# A nanobody interface with a TusA family sulfurtransferase

The target is a sulfurtransferase of the TusA family, or possibly one domain of it. The site comprises a helix, a neighbouring strand and the loop that joins them.

Target sequence: MGEAGEGHGITHRLDVLGFNCPVPVAKTREALEELANGNVLEVLADDPETLQDMPLLIGRGPHALLEVNKEEGEIRFVIEVKA

Starting nanobody (VHH): QVQLVESGGGLVQAGGSLRLSCAASGSIFSFIVMGWYRQAPGKQREVVATSFRDGNTNYADSVKGRFTISRDNDKNTVDLQMNNLKPEDTADYYCRAFEVDYDYNVYNYWGQGTQVTVSS

Computed backbone of the complex, before any changes:
């Protein structure tokens, strides 16, 4: 359920529905660079490659991956920014 | 099919240490993400530590430097070493594993939790 992730205090949302790799990951990286420590970014994607690529992108940086969910082809990532 | 079982919780005095362990049955493959979450009374569940398949790890700021997550590929376990425990670490701790198969089916597995109580 999409509202469960909003319980993490979502501060920003990035809609990359309709985009294919590498665009969702690239846009997420750009957004994370602009956000401040403690911000919480919700990313909405539908490219299934993001299910593998996004967690590994987050693991290579300082940010925390709070949630990964998929429902009806829509994939939701919740990321806490660490600056 | 996959089951996660946590162990190692209990009552400990502030400043003490505990080691939580999570054993994954029903799978011998490395998960994309394995991690520990916690939920204190009246609070939302929060991520404590995450271990990624490529060897990277991340920690919540409140536990950084005190907690260490590690994997044991031979035992198919992920452990959380908790040192210098504080009363605010009191919570139910949950193991989580995340995997995606070749058909992009998503698997989020959760354990039933193990309680940690840190007394002052």

All structures and outcomes here are computed, with no affinity measurements behind them. Numbering is sequential along each chain rather than by an antibody scheme, and residues belong to the nanobody unless marked as the target's.

In the starting model, CDR2 meets the target helix around Pro55 and Gly59, as well as the loop beyond it. CDR3 spans target Pro48 and Leu51 on the helix and target Val68 and Lys70 on the strand. Each mutant is compared with the baseline, the best design so far, and its edits are kept only if it improves on that design.

## CDR3 and the loop-facing side of CDR2

The R96V/Y104R mutant is predicted to be strongly deleterious, and it cannot be placed reliably on the target. In the baseline CDR3, Arg96 grazes the target strand, while Tyr104 rests against target Pro48 and hydrogen-bonds to target Glu49 and, through its backbone, target Lys70. An arginine near that lysine may be repelled, although the effects of the two edits cannot be separated.

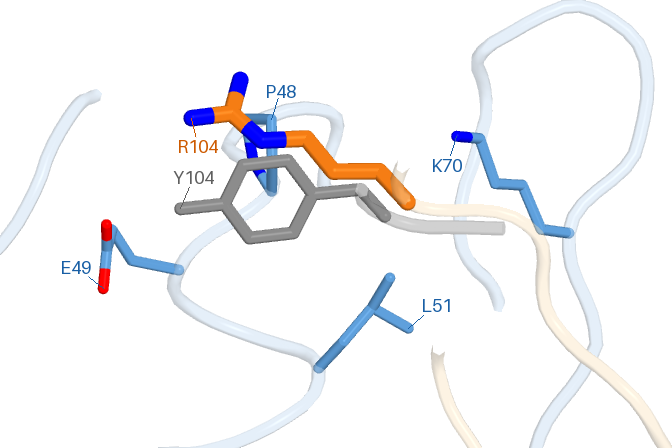
Y104R beside target Pro48, Glu49, Leu51 and Lys70, with the old side chain in gray, the new one in orange and target residues in blue. Only one of the repeated predictions is pictured each time, with dashes for its possible hydrogen bonds; only those that persist from model to model count as bonds in the text.

In CDR2, N56Y/N58K is predicted to be severely damaging, with no credible bound arrangement. Asn56 normally lies against target Gly59, and Asn58 hydrogen-bonds to the backbone of target Gly61 and His63. Larger side chains may be hard to accommodate so close to the target's main chain.

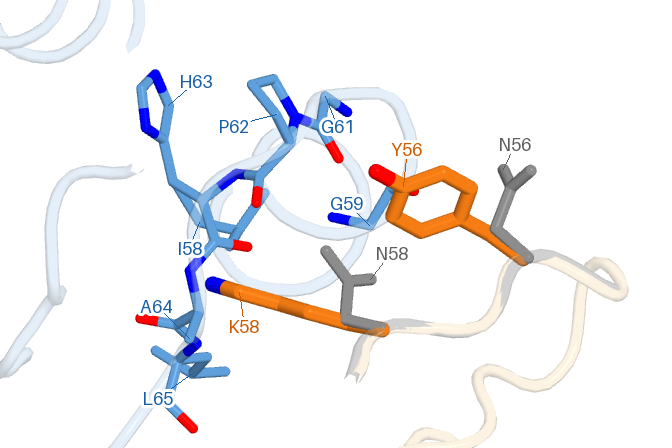
N56Y/N58K laid onto the baseline pose, with target Ile58, Gly59 and Gly61 through Leu65.

Combining the two loops in N56H/Y104R is also predicted to be highly deleterious. An imidazole replaces the amide beside target Gly59, and the aromatic ring over target Pro48 is again removed. No dependable complex emerges to show which change matters more.

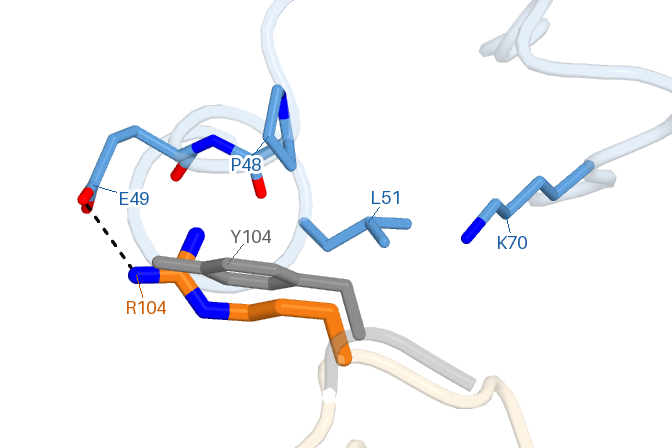
Y104R near target Pro48, Glu49, Leu51 and Lys70.

N56L/F98L is predicted to be damaging. Leu56 retains contact with target Gly59 and reaches target Arg60, and Leu98 in CDR3 still meets target Val68, but Ile32 in CDR1 parts from target Gln52. That loss may contribute, as may placing a nonpolar side chain beside the target's polar backbone.

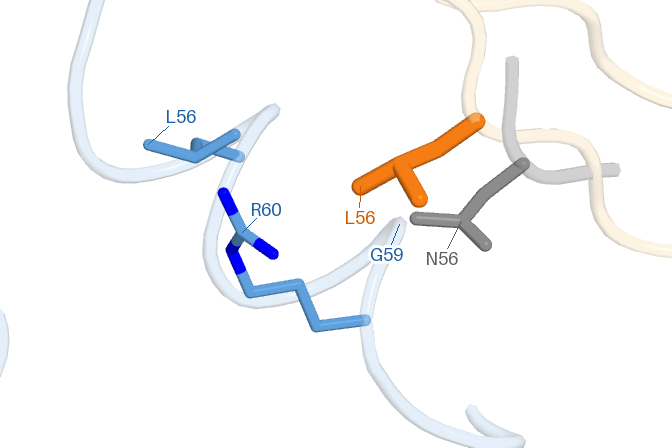
N56L with target Leu56, Gly59 and Arg60.

The R96D/Y104R mutant is predicted to be strongly deleterious, and its position on the target is unresolved. Besides losing the Tyr104 ring, it puts a carboxylate where Arg96 lay near target Glu67, which could cause repulsion. Every mutant containing Y104R fares poorly, but always alongside a second edit.

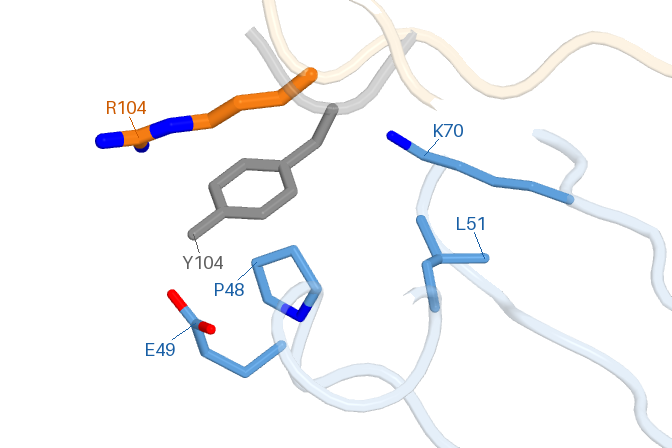
Y104R superimposed on the baseline pose, with target Pro48, Glu49, Leu51 and Lys70.

N56G/N58K is predicted to be very damaging and likewise yields no trustworthy complex. Glycine removes the side chain that met target Gly59, while lysine replaces the amide bonded to the target loop. Since both a small and a large residue at position 56 fare badly with Lys58, the shared lysine is a plausible cause.

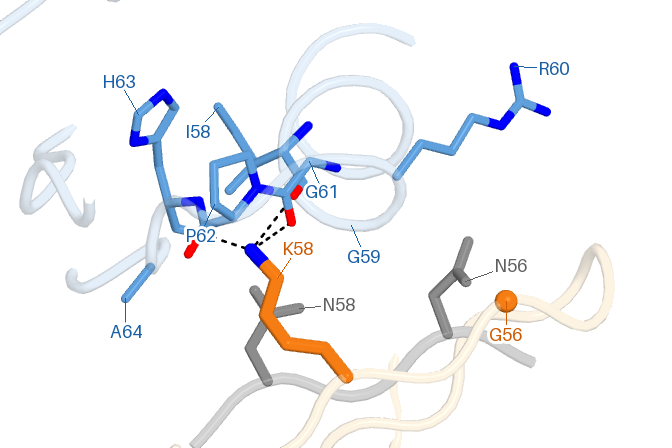
N56G/N58K beside target Ile58 through Ala64.

## The helix face and the adjacent strand

R53F/F98I is predicted to be strongly advantageous and becomes the baseline. Where Arg53 in CDR2 only brushed target Gln52, Phe53 lies against target Gln52, Pro55 and Leu56, a largely nonpolar patch that should suit an aromatic ring. Ile98 keeps the contact with target Val68.

Elsewhere, Phe52 gains target Ile58, Val106 gains target Val68, and Arg96 hydrogen-bonds to the backbone of target Leu66. Ile32 loosens from target Gln52 and Pro55, and Asn58 loses its bond to target Gly61. The smaller, branched isoleucine may let CDR3 settle against the strand, but neither edit can be credited alone.

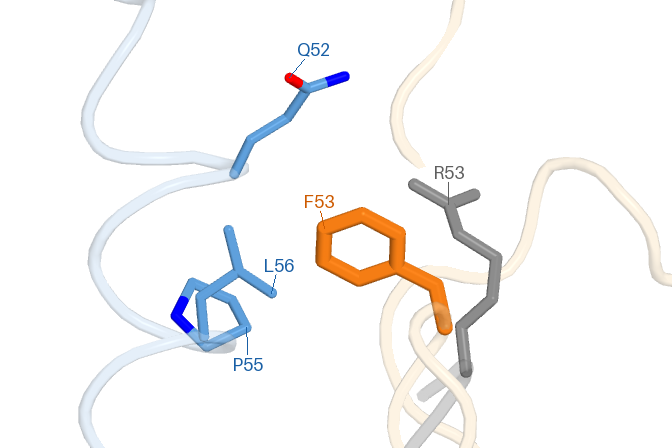
R53F with target Gln52, Pro55 and Leu56.

On this baseline, S30R/Y104D is predicted to be neutral and is not retained. Arg30 in CDR1 just reaches target Gln52, whereas serine had no stable contact. Asp104 preserves the tyrosine's contacts with target Pro48 and Leu51 and its backbone hydrogen bond to target Lys70, suggesting that a ring is not indispensable here.

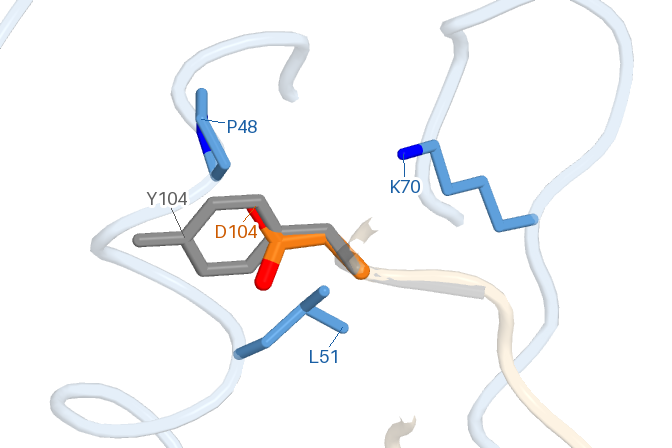
Y104D with target Pro48, Leu51 and Lys70.

The I98F/V100S mutant is predicted to be severely deleterious and cannot be positioned with confidence. It restores the bulkier phenylalanine beside target Val68 and puts a hydroxyl where Val100 touched target Leu51. Both changes could disturb a close hydrophobic fit between helix and strand.

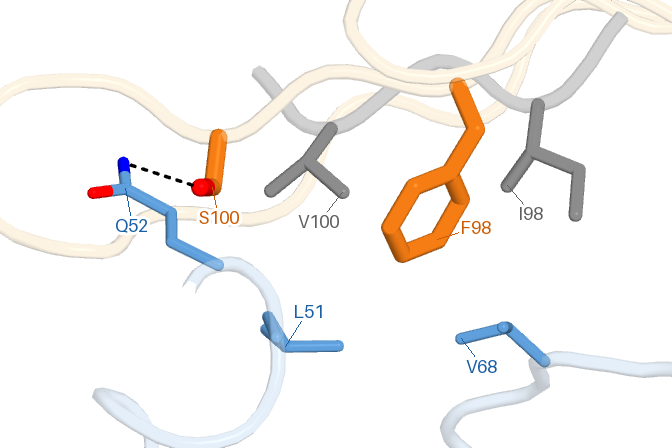
I98F/V100S near target Leu51, Gln52 and Val68.

F52L/N105D is predicted to be highly damaging, leaving no reliable binding geometry. In the baseline, Phe52 covers target Pro55, Ile58 and Gly59, while Asn105 in CDR3 skims target Lys70. The mutant trims a hydrophobic side chain and adds a negative charge, but these contacts do not establish which is responsible.

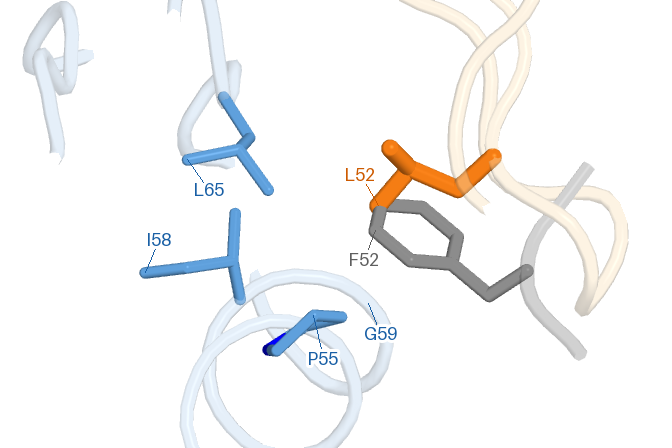
F52L with target Pro55, Ile58, Gly59 and Leu65.

## Contacts across the loop, helix and strand

N58T/Y104M is predicted to be deleterious. Met104 reproduces the tyrosine's contacts with target Pro48, Leu51 and Lys70. Thr58 touches target Gly59 but lacks the asparagine's hydrogen bond to the backbone of target His63, so the shorter reach of threonine seems the likelier liability.

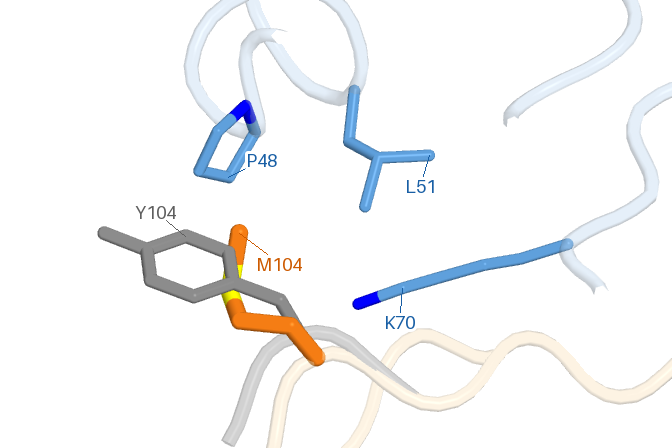
Y104M beside target Pro48, Leu51 and Lys70.

The conservative pair I32V/D103N is predicted to be damaging. Val32 sits against target Pro55, which Ile32 only grazed, and position 103 remains marginal to target Lys70. Asn108, however, loses a hydrogen bond to target Asn69. This loss, or the removal of a negative charge near the target lysine, may account for the result.

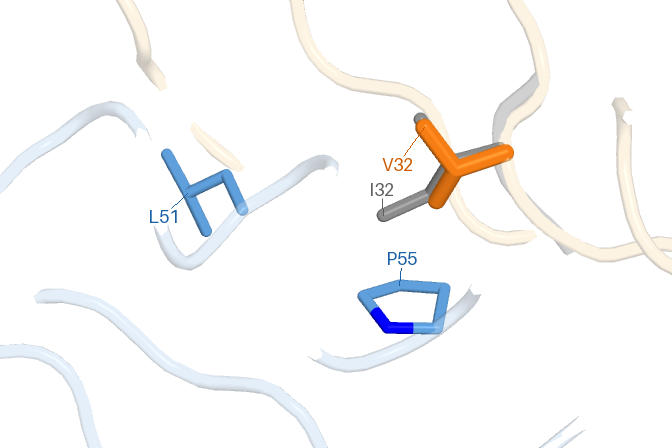
I32V with target Leu51 and Pro55.

I32S/V106E is predicted to be strongly deleterious, and no convincing complex forms in the model. Ile32 has only glancing contacts, but Val106 nestles among target Leu51, Val68 and Lys70. Burying a carboxylate there probably costs more than any attraction to the lysine could repay.

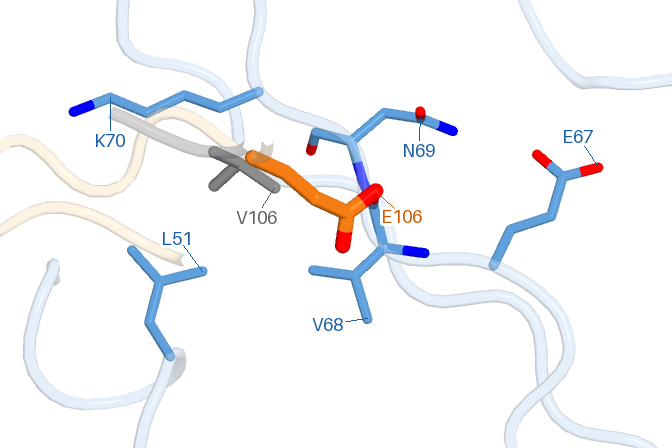
V106E overlaid on the baseline pose, with target Leu51 and Glu67 through Lys70.

The F31L/N58K mutant is predicted to be severely damaging. Position 31 in CDR1 has no lasting target contact before or after. Lys58 keeps the bond to the backbone of target His63, adds bonds to that of target Ile58 and Gly61, and touches target Pro62, while Phe52 loses target Ile58. The added contacts do not explain the outcome, although stripping water from a charged amine could outweigh them.

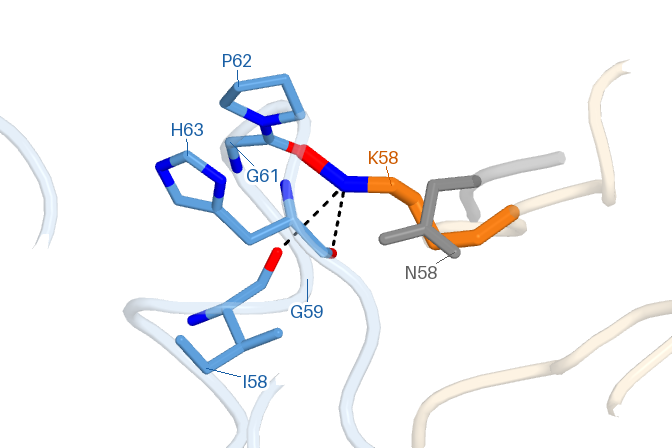
N58K with target Ile58, Gly59, Gly61, Pro62 and His63.

At the two ends of CDR3, R96K/N108H is predicted to be highly deleterious, with no well-defined placement. In the baseline, Arg96 bonds to the backbone of target Leu66, and Asn108 to target Asn69 and the backbone of target Val68. The replacements are still cationic and polar respectively, which suggests that the strand requires a particular hydrogen-bond geometry.

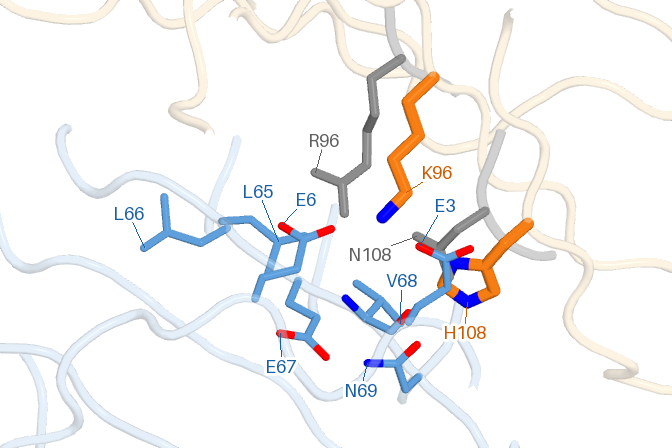
R96K/N108H with target Glu3, Glu6 and Leu65 through Asn69.

## The helix contacts and the periphery

F52L/Y102D is predicted to be beneficial, and both edits join the baseline. The nanobody shifts on the target: Leu52 gives up target Pro55 and Gly59, keeps target Ile58 and, together with Val33, reaches target Leu65. Asn56 gains hydrogen bonds to the backbone of target Ile58 and Gly59, while Phe53 and Asp54 leave target Leu56.

Neither tyrosine nor aspartate at CDR3 position 102 makes a persistent contact. The contrast with F52L/N105D suggests that the value of Leu52 depends on the accompanying edit, perhaps through this shift.

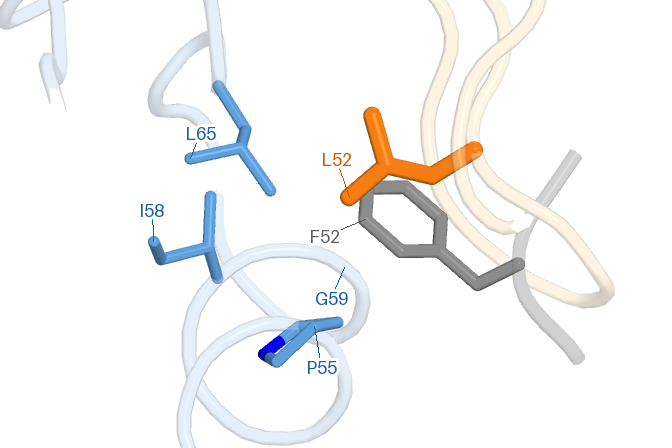
F52L near target Pro55, Ile58, Gly59 and Leu65.

F31L/Y104D is predicted to be deleterious. Position 31 again stays clear of the target. Asp104 holds target Leu51 and Lys70 but loses target Pro48; elsewhere, Ile98 gains target Glu67 and Asn58 loses a bond to the backbone of target Pro62. In the shifted arrangement, aspartate may be too short to stand in for tyrosine.

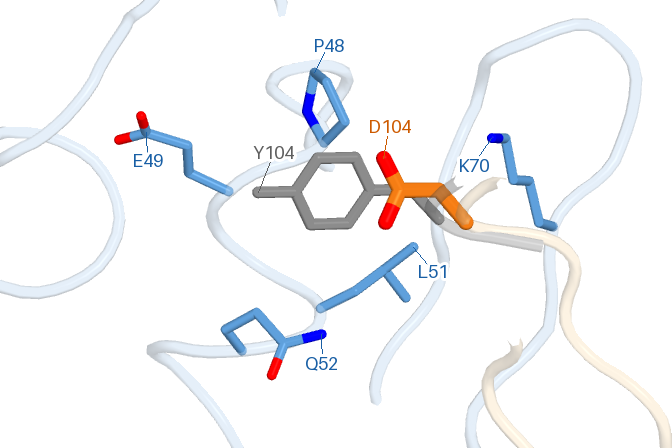
Y104D with target Pro48, Glu49, Leu51, Gln52 and Lys70.

In CDR1, S30R/F31L is predicted to be advantageous and is carried forward. Neither position steadily engages the target before or after, and the only gain is between Ile98 and target Glu67. That contact also appears in the preceding mutant, so the contacts leave the improvement unexplained.

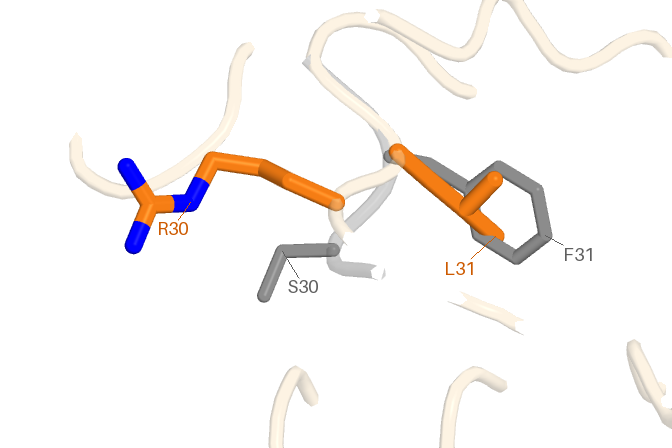
S30R/F31L, with no target residue close enough to be drawn.

## The assembled interface

The best design carries S30R/F31L/F52L/R53F/F98I/Y102D. Together these edits are predicted to be strongly beneficial relative to the start, and the interface is modelled with confidence.

Final sequence: QVQLVESGGGLVQAGGSLRLSCAASGSIFRLIVMGWYRQAPGKQREVVATSLFDGNTNYADSVKGRFTISRDNDKNTVDLQMNNLKPEDTADYYCRAIEVDDDYNVYNYWGQGTQVTVSS

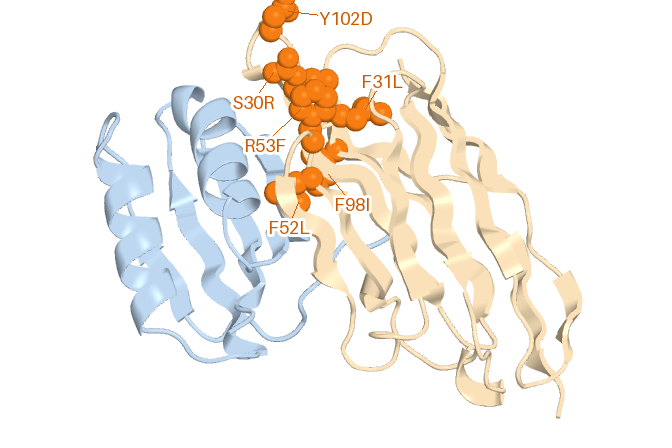
The whole final complex, with the target in pale blue, the nanobody in pale orange and side chains that differ from the start as orange spheres.

The predictions favor aliphatic side chains between the target's helix and strand. Leu52 meets target Ile58 and, with Val33, target Leu65; framework Val47 meets target Leu66; and Ile98, Val100 and Val106 together cover target Leu51 and Val68. Tyr104 extends this surface to target Pro48 and Gln52, while its backbone bonds to target Lys70. Phe53 accompanies the largest gain but is not among the final model's main contacts.

On either side, the predictions favor polar groups that fit the target's backbone: asparagines at positions 56 and 58 for the helix end and loop, and Arg96 and Asn108 for the strand. Arg96 also forms a salt bridge with target Glu67.

They disfavor replacing these polar residues, especially with lysine at position 58, and also disfavor arginine at 104 and polar or charged side chains at 100 and 106. Because every mutant pairs two edits, these preferences for individual positions remain inferences.